# Mutating a nanobody against a putative MerR family regulator

One helical tyrosine stands out on this target, a putative MerR family transcriptional regulator from Actinomycetota (possibly just one domain of it). The starting nanobody rests neighbouring CDR2 residues against that tyrosine, while CDR3 reaches into a nearby patch of aromatic and aliphatic side chains.

Target: MSDLKPCIHTLPAWTAAGIRAVVPMSELPTVFPETFDKVARLVTAAGGMVVGPAYARYFGMPTDVVDMEIGFGIAAPVESEELVVTAHPTRRAVIATHIGPYDTLAESYEKLMPWLESQDLDLDDSMFEFYDTGPEVPPADTVTRLVFPLD

Starting nanobody: QVQLQESGGGLVQAGGSLRLSCAASGNVRGILFMGWYRQAPGKERELVAGILINGRTAYADSVKGRFTISRDNAKNTVYLQMNSLKPEDTAVYYCAVIRIPNPVYEKGELYWGQGTQVTVSS

Folding the sequences together gives this model.
């Protein structure tokens, strides 16, 4: 298990294209693959290019539903009625890097969340998971960033 | 495949407490969500409480302040502490687990327990 080492970093500006959805818990198994596929198709249809990692953004506290946005970083803004296109400015965030298979991510959260609570930081009410590596990377070298923007 | 073992149900008087537990075994990598649903006779199954991989919790409005969900990731076990029980909490309670081993490249799976009866007498 690699050392998580959370710290405050500057997250550079980037452009996101995603789909915002309020999803019942029971639908989570299908929402990720369906939405990633749809966003990629819509970006290409709009003449854009996926360049950044896949991401999931979670807003607020869950209820019986999860308020989330699923998408990709893109090279430049596109116009689409179905996509949420956001130009994210440079922003400070707590970033923790999980190196290893996604299926061990719970262990990283178990270490990170008490640490975050202890830091007395003014965090945004949303957070990101960035899935930085593609399927060609061996599972032991897979990179997932856990990103908690500061207010 | 994931196997779910539920325990802790039973009969209790109104105002009482019960603690449900659900242990997941088998292919337990990639569990995103563990939680509890309930179904009373003639009603649809409804979410009671759930906990996500990142520790965020969800509760039905009808149980907020009375029920507390917690998770032990090392044991792949979820617990539901049910306090101030009311007759309307009477139902079969089902553990649910959502497994998503890779959100970008793999379909997720939803698993259900066999259910445990909770009966709250007035």
């Amino acid at each position: 298990m690699s050392d998580l080492k959370p710290c405050i970093h500057t997250l550079p500006a980037w452009t996101a294209a995603g789909i915002r959805a309020v999803v019942p818990m029971s639908e989570l198994p299908t929402v990720f693959p369906e939405t990633f596929d749809k966003v990629a198709r819509l970006v290409t249809a709009a003449g854009g290019m996926v360049v950044g990692p896949a991401y999931a953004r979670y807003f607020g506290m869950p209820t019986d539903v999860v308020d989330m946005e699923i998408g990709f970083g893109i090279a430049a803004p596109v116009e689409s009625e179905e996509l949420v296109v956001t130009a994210h400015p440079t922003r400070r965030a707590v970033i923790a890097t999980h190196i290893g298979p996604y299926d061990t991510l719970a262990e990283s959260y178990e270490k990170l969340m008490p640490w975050l609570e202890s830091q007395d930081l003014d965090l945004d009410d949303s957070m990101f998971e960035f899935y930085d590596t593609g399927p060609e990377v061996p599972p032991a070298d897979t990179v997932t960033r856990l990103v908690f923007p500061l207010d | 495949q994931v196997q779910l073992q539920e325990s802790g149900g039973g009969l209790v008087q109104a105002g009482g407490s019960l603690r449900l537990s659900c242990a997941a075994s088998g292919n337990v990598r990639g569990i995103l969500f563990m939680g509890w649903y309930r179904q009373a006779p003639g009603k649809e199954r409804e979410l009671v409480a759930g906990i996500l991989i990142n520790g965020r919790t969800a509760y039905a409005d009808s149980v907020k302040g009375r029920f507390t969900i917690s998770r032990d990731n090392a044991k792949n076990t979820v617990y539901l502490q049910m306090n101030s029980l009311k007759p309307e909490d009477t139902a079969v309670y089902y553990c649910a687990v959502i497994r998503i081993p890779n959100p970008v490249y793999e379909k997720g799976e939803l698993y259900w327990g066999q259910g445990t009866q909770v009966t709250v007498s007035s």

All structures and binding effects here are computed, and none is measured. Numbering runs sequentially along each chain, without an antibody scheme. Each step mutates the incumbent, meaning the best design so far, and is compared with it.

## Step 1: I53M + I98Y

With I53M + I98Y, predicted binding worsens. In the starting design, CDR2's I53 nestles against the target's helical L105, A106 and Y109, and CDR3's I98 touches target P29. The variant cannot be placed reliably. Compact branched side chains may suit these spots better than longer or bulkier ones, but either mutation could be responsible.

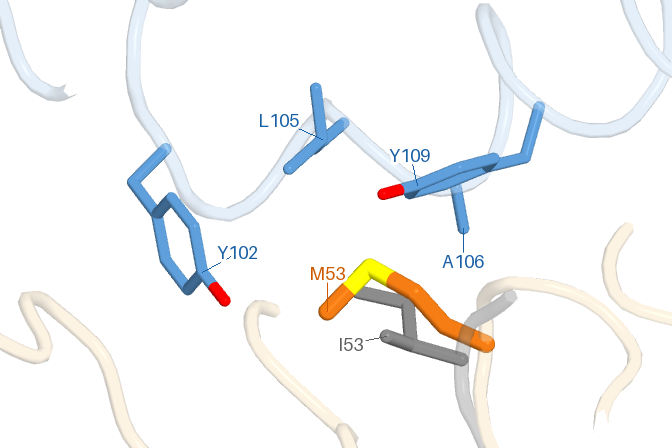
I53M beside target L105, A106 and Y109, with the old side chain gray, the new one orange and target residues blue. Throughout, dashed lines are the polar contacts of just the one model drawn; the text follows the consensus of the predictions, so the two can differ.

## Step 2: I53Y + I98D

The I53Y + I98D variant is predicted to bind the target worse. The same isoleucines now give way to a large ring by target Y109 and a charge by target P29. No dependable complex emerges, so crowding and a poorly accommodated carboxylate are only candidate explanations.

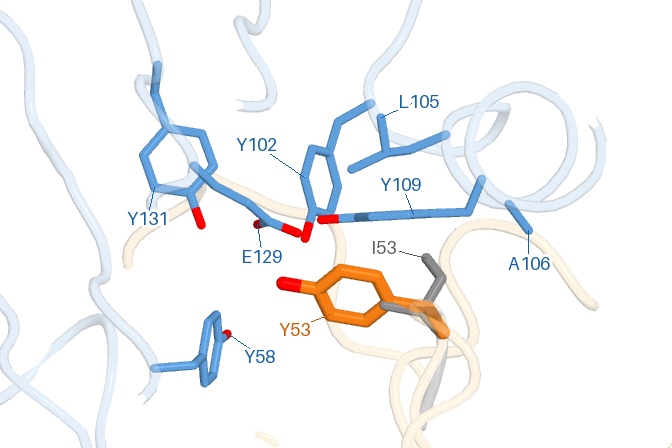
I53Y laid onto the earlier pose, near target Y102, L105, A106 and Y109.

## Step 3: N102I + K107E

The estimated affinity of N102I + K107E is lower than the incumbent's. In CDR3, N102 has no consistent target contact, and K107 only grazes target P29 and P33. The variant's placement is uncertain, and such sparse contacts don't explain the loss.

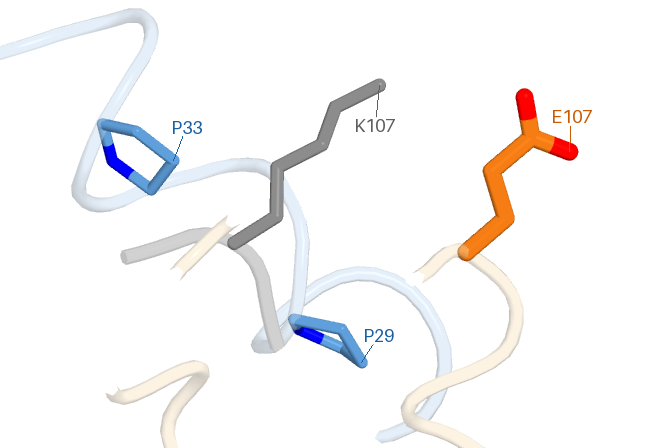
K107E laid onto the earlier pose, near target P29 and P33.

## Step 4: F33V + G108A

Computed against the incumbent, F33V + G108A comes out negative for binding. CDR1's F33 lies against target M25, and CDR3's G108 forms a backbone-to-backbone hydrogen bond with target P29. The variant has no trustworthy binding mode. Valine may be too short for the methionine, or alanine may restrict a backbone shape that glycine allows.

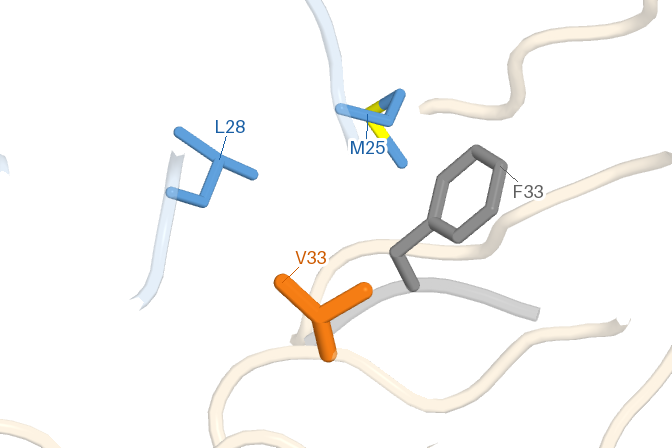
F33V near target M25 and L28.

## Step 5: P103L

For P103L, the calculation gives weaker binding. This CDR3 proline sits among the target aromatics F32, Y102 and Y131, and with leucine the complex is no longer well defined. Since both residues are hydrophobic, proline's compact shape or its hold on the backbone probably matters.

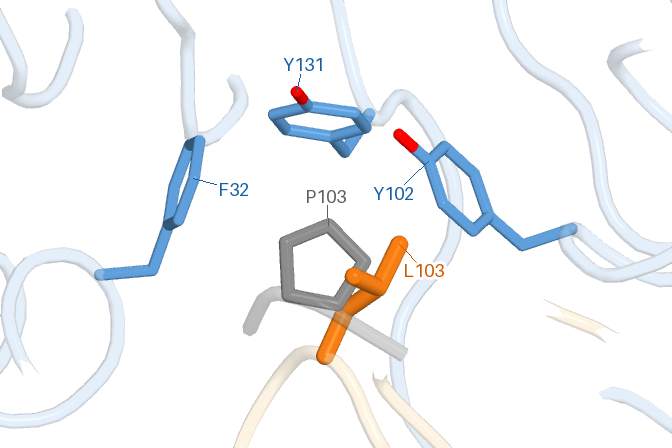
P103L laid onto the earlier pose, among target F32, Y102 and Y131.

## Step 6: G55E + V104I

With G55E + V104I in place, the binder is predicted to outbind the incumbent by a wide margin. CDR2's G55 has no stable target contact, whereas E55 reaches target M113, presumably using its aliphatic stem. In CDR3, I104 keeps valine's target partners, F36, A54 and Y131, and its extra carbon may fill that hydrophobic patch better.

Binder L32 loosens from target L28, and binder Y105 loses target G134. Neither mutation is tested alone, so the credit is shared. Both carry forward in the new incumbent.

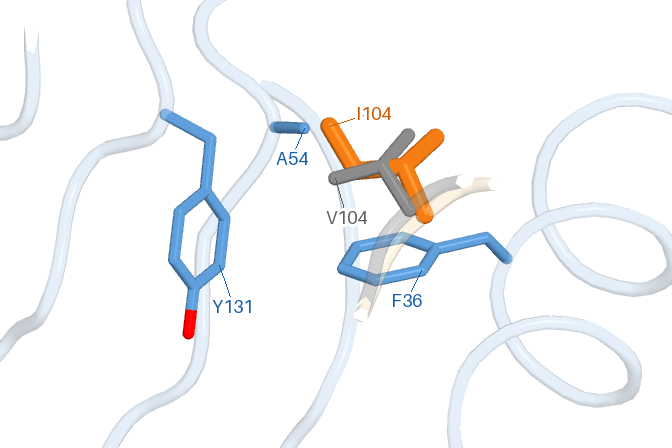
V104I beside target F36, A54 and Y131.

## Step 7: F33W + Y105T

Under F33W + Y105T, predicted binding worsens sharply. Binder W33 still meets target M25, but T105 in CDR3 hardly reaches target P135, where the tyrosine rested.

CDR2 also rearranges. Its L52 trades target M25 and P62 for Y58, and its R56 moves a hydrogen bond from the backbone of target G60 to that of D125. Binder L32 regains target L28. The larger indole may be displacing CDR2, though the lost tyrosine ring could matter too.

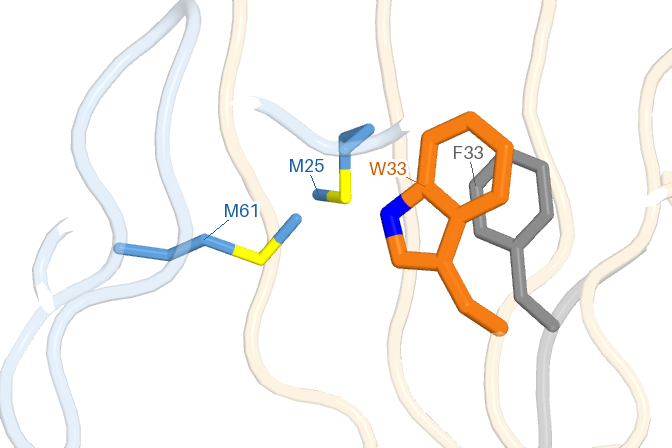
F33W near target M25 and M61.

## Step 8: L32V

The L32V variant is predicted to bind the target better. CDR1's L32 only brushes target L28 in the incumbent, and valine makes no persistent target contact, so contacts don't explain the gain. A smaller, beta-branched residue might help the loop settle. L32V joins G55E and V104I in the incumbent.

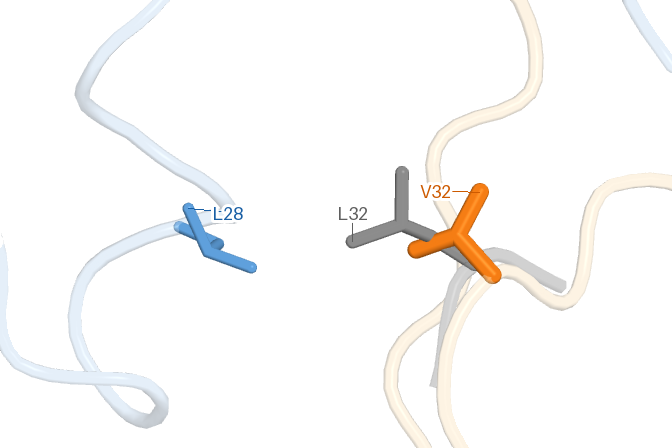
L32V near target L28.

## Step 9: F33D + I53V

Affinity for F33D + I53V is estimated to be far below the incumbent's. Aspartate replaces the binder's ring at target M25, while valine shortens the side chain facing target L105, A106 and Y109. The variant cannot be positioned with confidence. Both mutations remove nonpolar surface, a plausible cost that can't be divided between them.

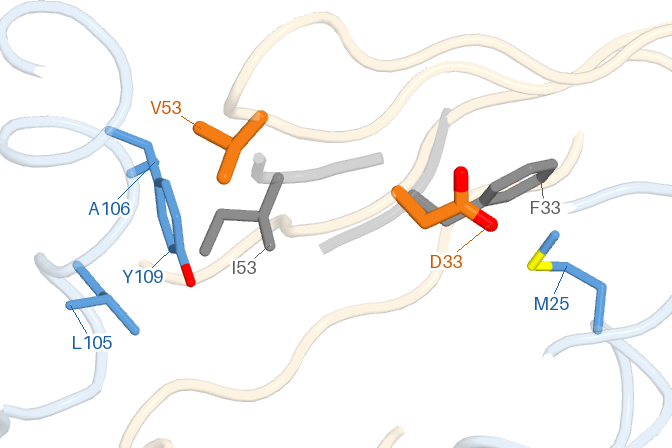
I53V and F33D laid onto the earlier pose, near target M25, L105, A106 and Y109.

## Step 10: L52N

Compared with the incumbent, L52N computes as strongly negative for binding. CDR2's L52 bridges target M25 and P62, and the asparagine variant yields no reliable arrangement. An amide is similar in size but needs hydrogen-bond partners, which these nonpolar side chains are ill suited to provide.

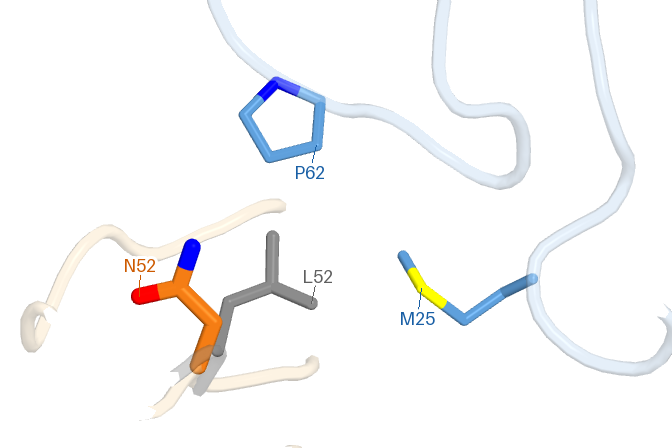
L52N laid onto the earlier pose, near target M25 and P62.

## Step 11: F33L + K107R

The prediction for F33L + K107R is much weaker binding. Binder L33 retains target M25, and R107 contacts target T30, where lysine merely skimmed P29 and P33. However, binder I98 loses its contact with target M25, and binder I100 loses target P29. The new arginine contact apparently fails to make up for looser hydrophobic packing.

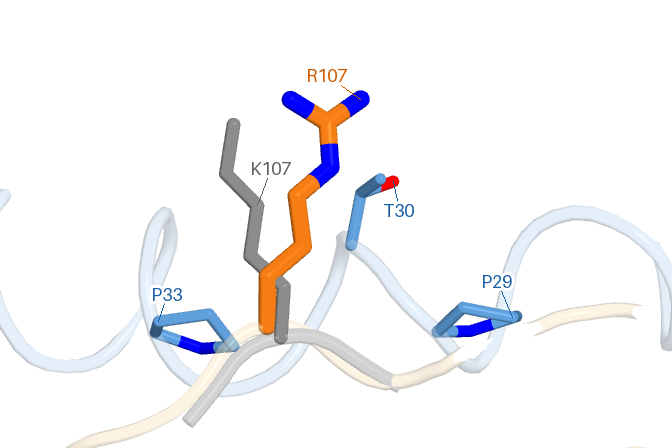
K107R near target P29, T30 and P33.

## Step 12: N54K

Carrying N54K, the binder is expected to fall far short of the incumbent. CDR2's N54 lies against target Y109, and with lysine the binding mode is unresolved. Lysine can pair well with aromatic rings, but this spot may lack room for a long, charged side chain.

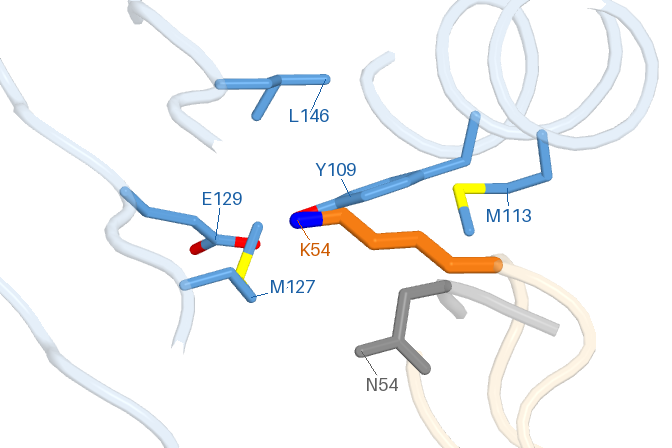
N54K laid onto the earlier pose, near target Y109, M113 and E129.

## Step 13: G30R + A58V

With G30R + A58V, modelled binding deteriorates greatly. The backbone of CDR1's G30 hydrogen-bonds to that of target D103, and CDR2's A58 fits against target P62 and T63. No convincing complex is obtained. Both positions may need small residues, although the pair leaves each one's role open.

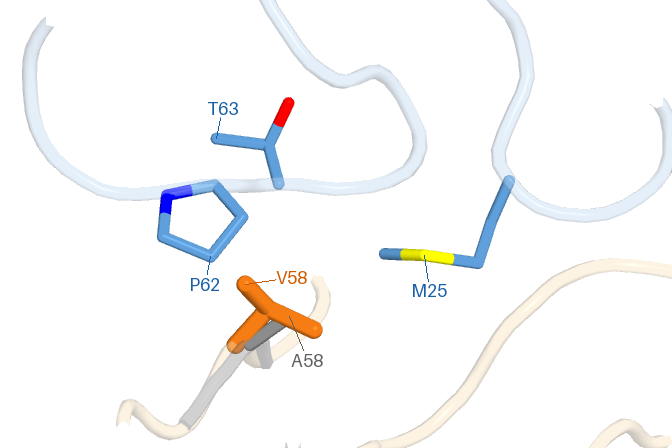
A58V laid onto the earlier pose, near target M25, P62 and T63.

## Step 14: G30D + E55H

The G30D + E55H variant is predicted to bind far worse. Binder D30 touches target D103 and still hydrogen-bonds to its backbone, but brings like charges close together. Binder H55 contacts target Y109 and E110 instead of M113. Repulsion and the lost methionine contact are both plausible costs. Since arginine at binder position 30 also appears in a losing pair, glycine's size or flexibility may matter beyond charge.

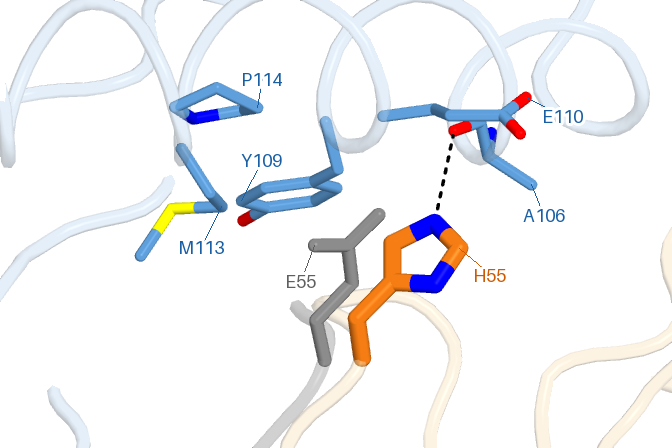
E55H near target Y109, E110 and M113.

## Step 15: F33E

The estimated affinity of F33E is far lower than the incumbent's. Glutamate replaces the binder's ring beside target M25, and the prediction cannot settle on a complex. This mutation stands alone, so the position itself matters, probably because a carboxylate cannot replace phenylalanine's snug nonpolar fit.

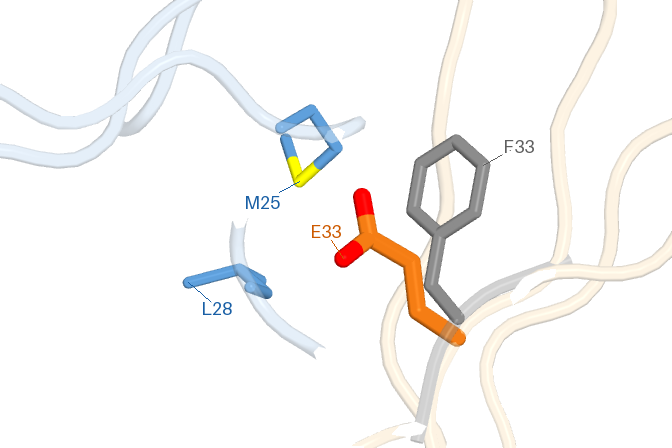
F33E laid onto the earlier pose, near target M25 and L28.

## Step 16: G108N

Set against the incumbent, G108N is computed to be very unfavourable for binding. Binder G108 hydrogen-bonds to target P29 through the backbone, and the variant's placement is unreliable. Asparagine has the same backbone groups, so the likely trouble is room or loop geometry, consistent with the earlier pair containing G108A.

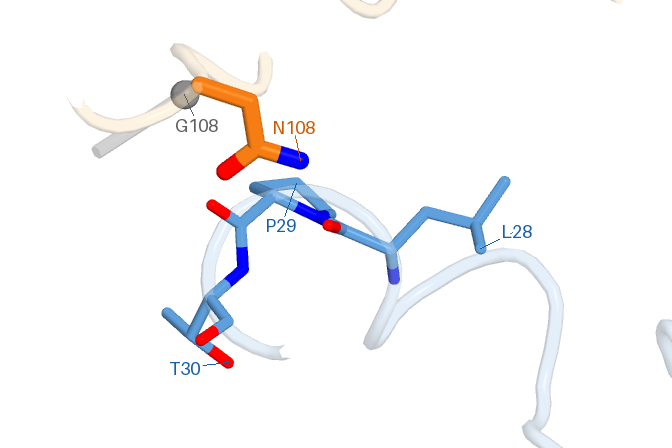
G108N laid onto the earlier pose, near target L28, P29 and T30.

## Step 17: F33L + L110I

For F33L + L110I, the computed result is much weaker binding. Binder L33 keeps target M25, and I110 in CDR3 keeps leucine's contact with target S26. Yet binder I98 again loses target M25. Both F33L variants share this loss, suggesting that phenylalanine organizes the packing around the methionine, though F33L is never tested alone.

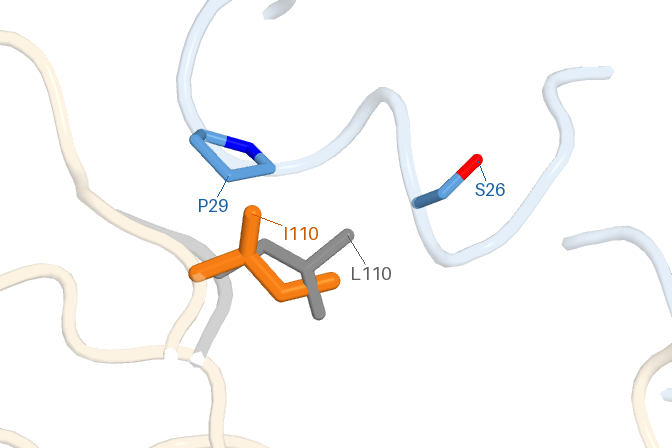
L110I near target S26 and P29.

## What the predictions favor

The best design overall is G55E + V104I + L32V. It is predicted to bind far better than the start, with a confidently modelled interface.

Final nanobody: QVQLQESGGGLVQAGGSLRLSCAASGNVRGIVFMGWYRQAPGKERELVAGILINERTAYADSVKGRFTISRDNAKNTVYLQMNSLKPEDTAVYYCAVIRIPNPIYEKGELYWGQGTQVTVSS

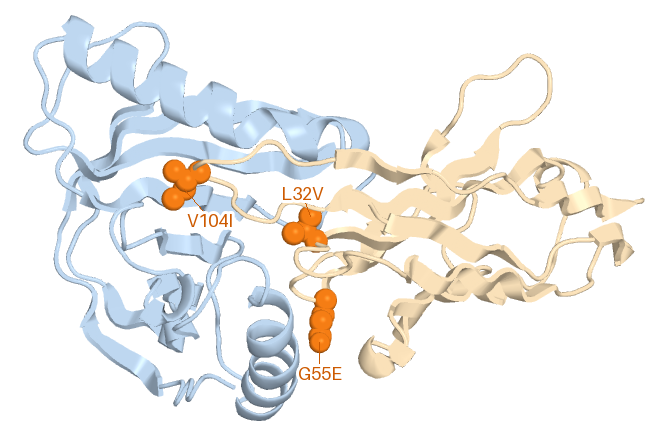
The whole final complex, with the target pale blue, the binder pale orange and side chains that differ from the start as orange spheres.

The predictions favor closely fitted hydrophobic side chains. Around target M25 and P29, keep binder F33, L52, I98 and I100. Against the target's aromatic patch of F32, F36, Y102 and Y131, keep the compact P103 and branched I104, with the Y105 ring on nearby target P135.

Along the target helix from L105 to M113, the favored binder residues are branched I53, small polar N54 and long E55. The gain from E55 remains inseparable from that of I104. At binder position 32, valine is preferred to leucine despite lacking a lasting contact.

Polar contacts complete the modelled interface. Binder R29 forms a salt bridge with target D103, whose backbone also bonds to binder G30 and P101. Binder G108 and R56 bond to the backbones of target P29 and G60, and framework N73 bonds to target E110.

The clearest things to avoid in the binder, each predicted from a single mutation, are glutamate at 33, asparagine at 52 or 108, lysine at 54 and leucine at 103. Paired mutations also caution against resizing F33 or I53, enlarging G30 or A58, and placing an acid beside target D103.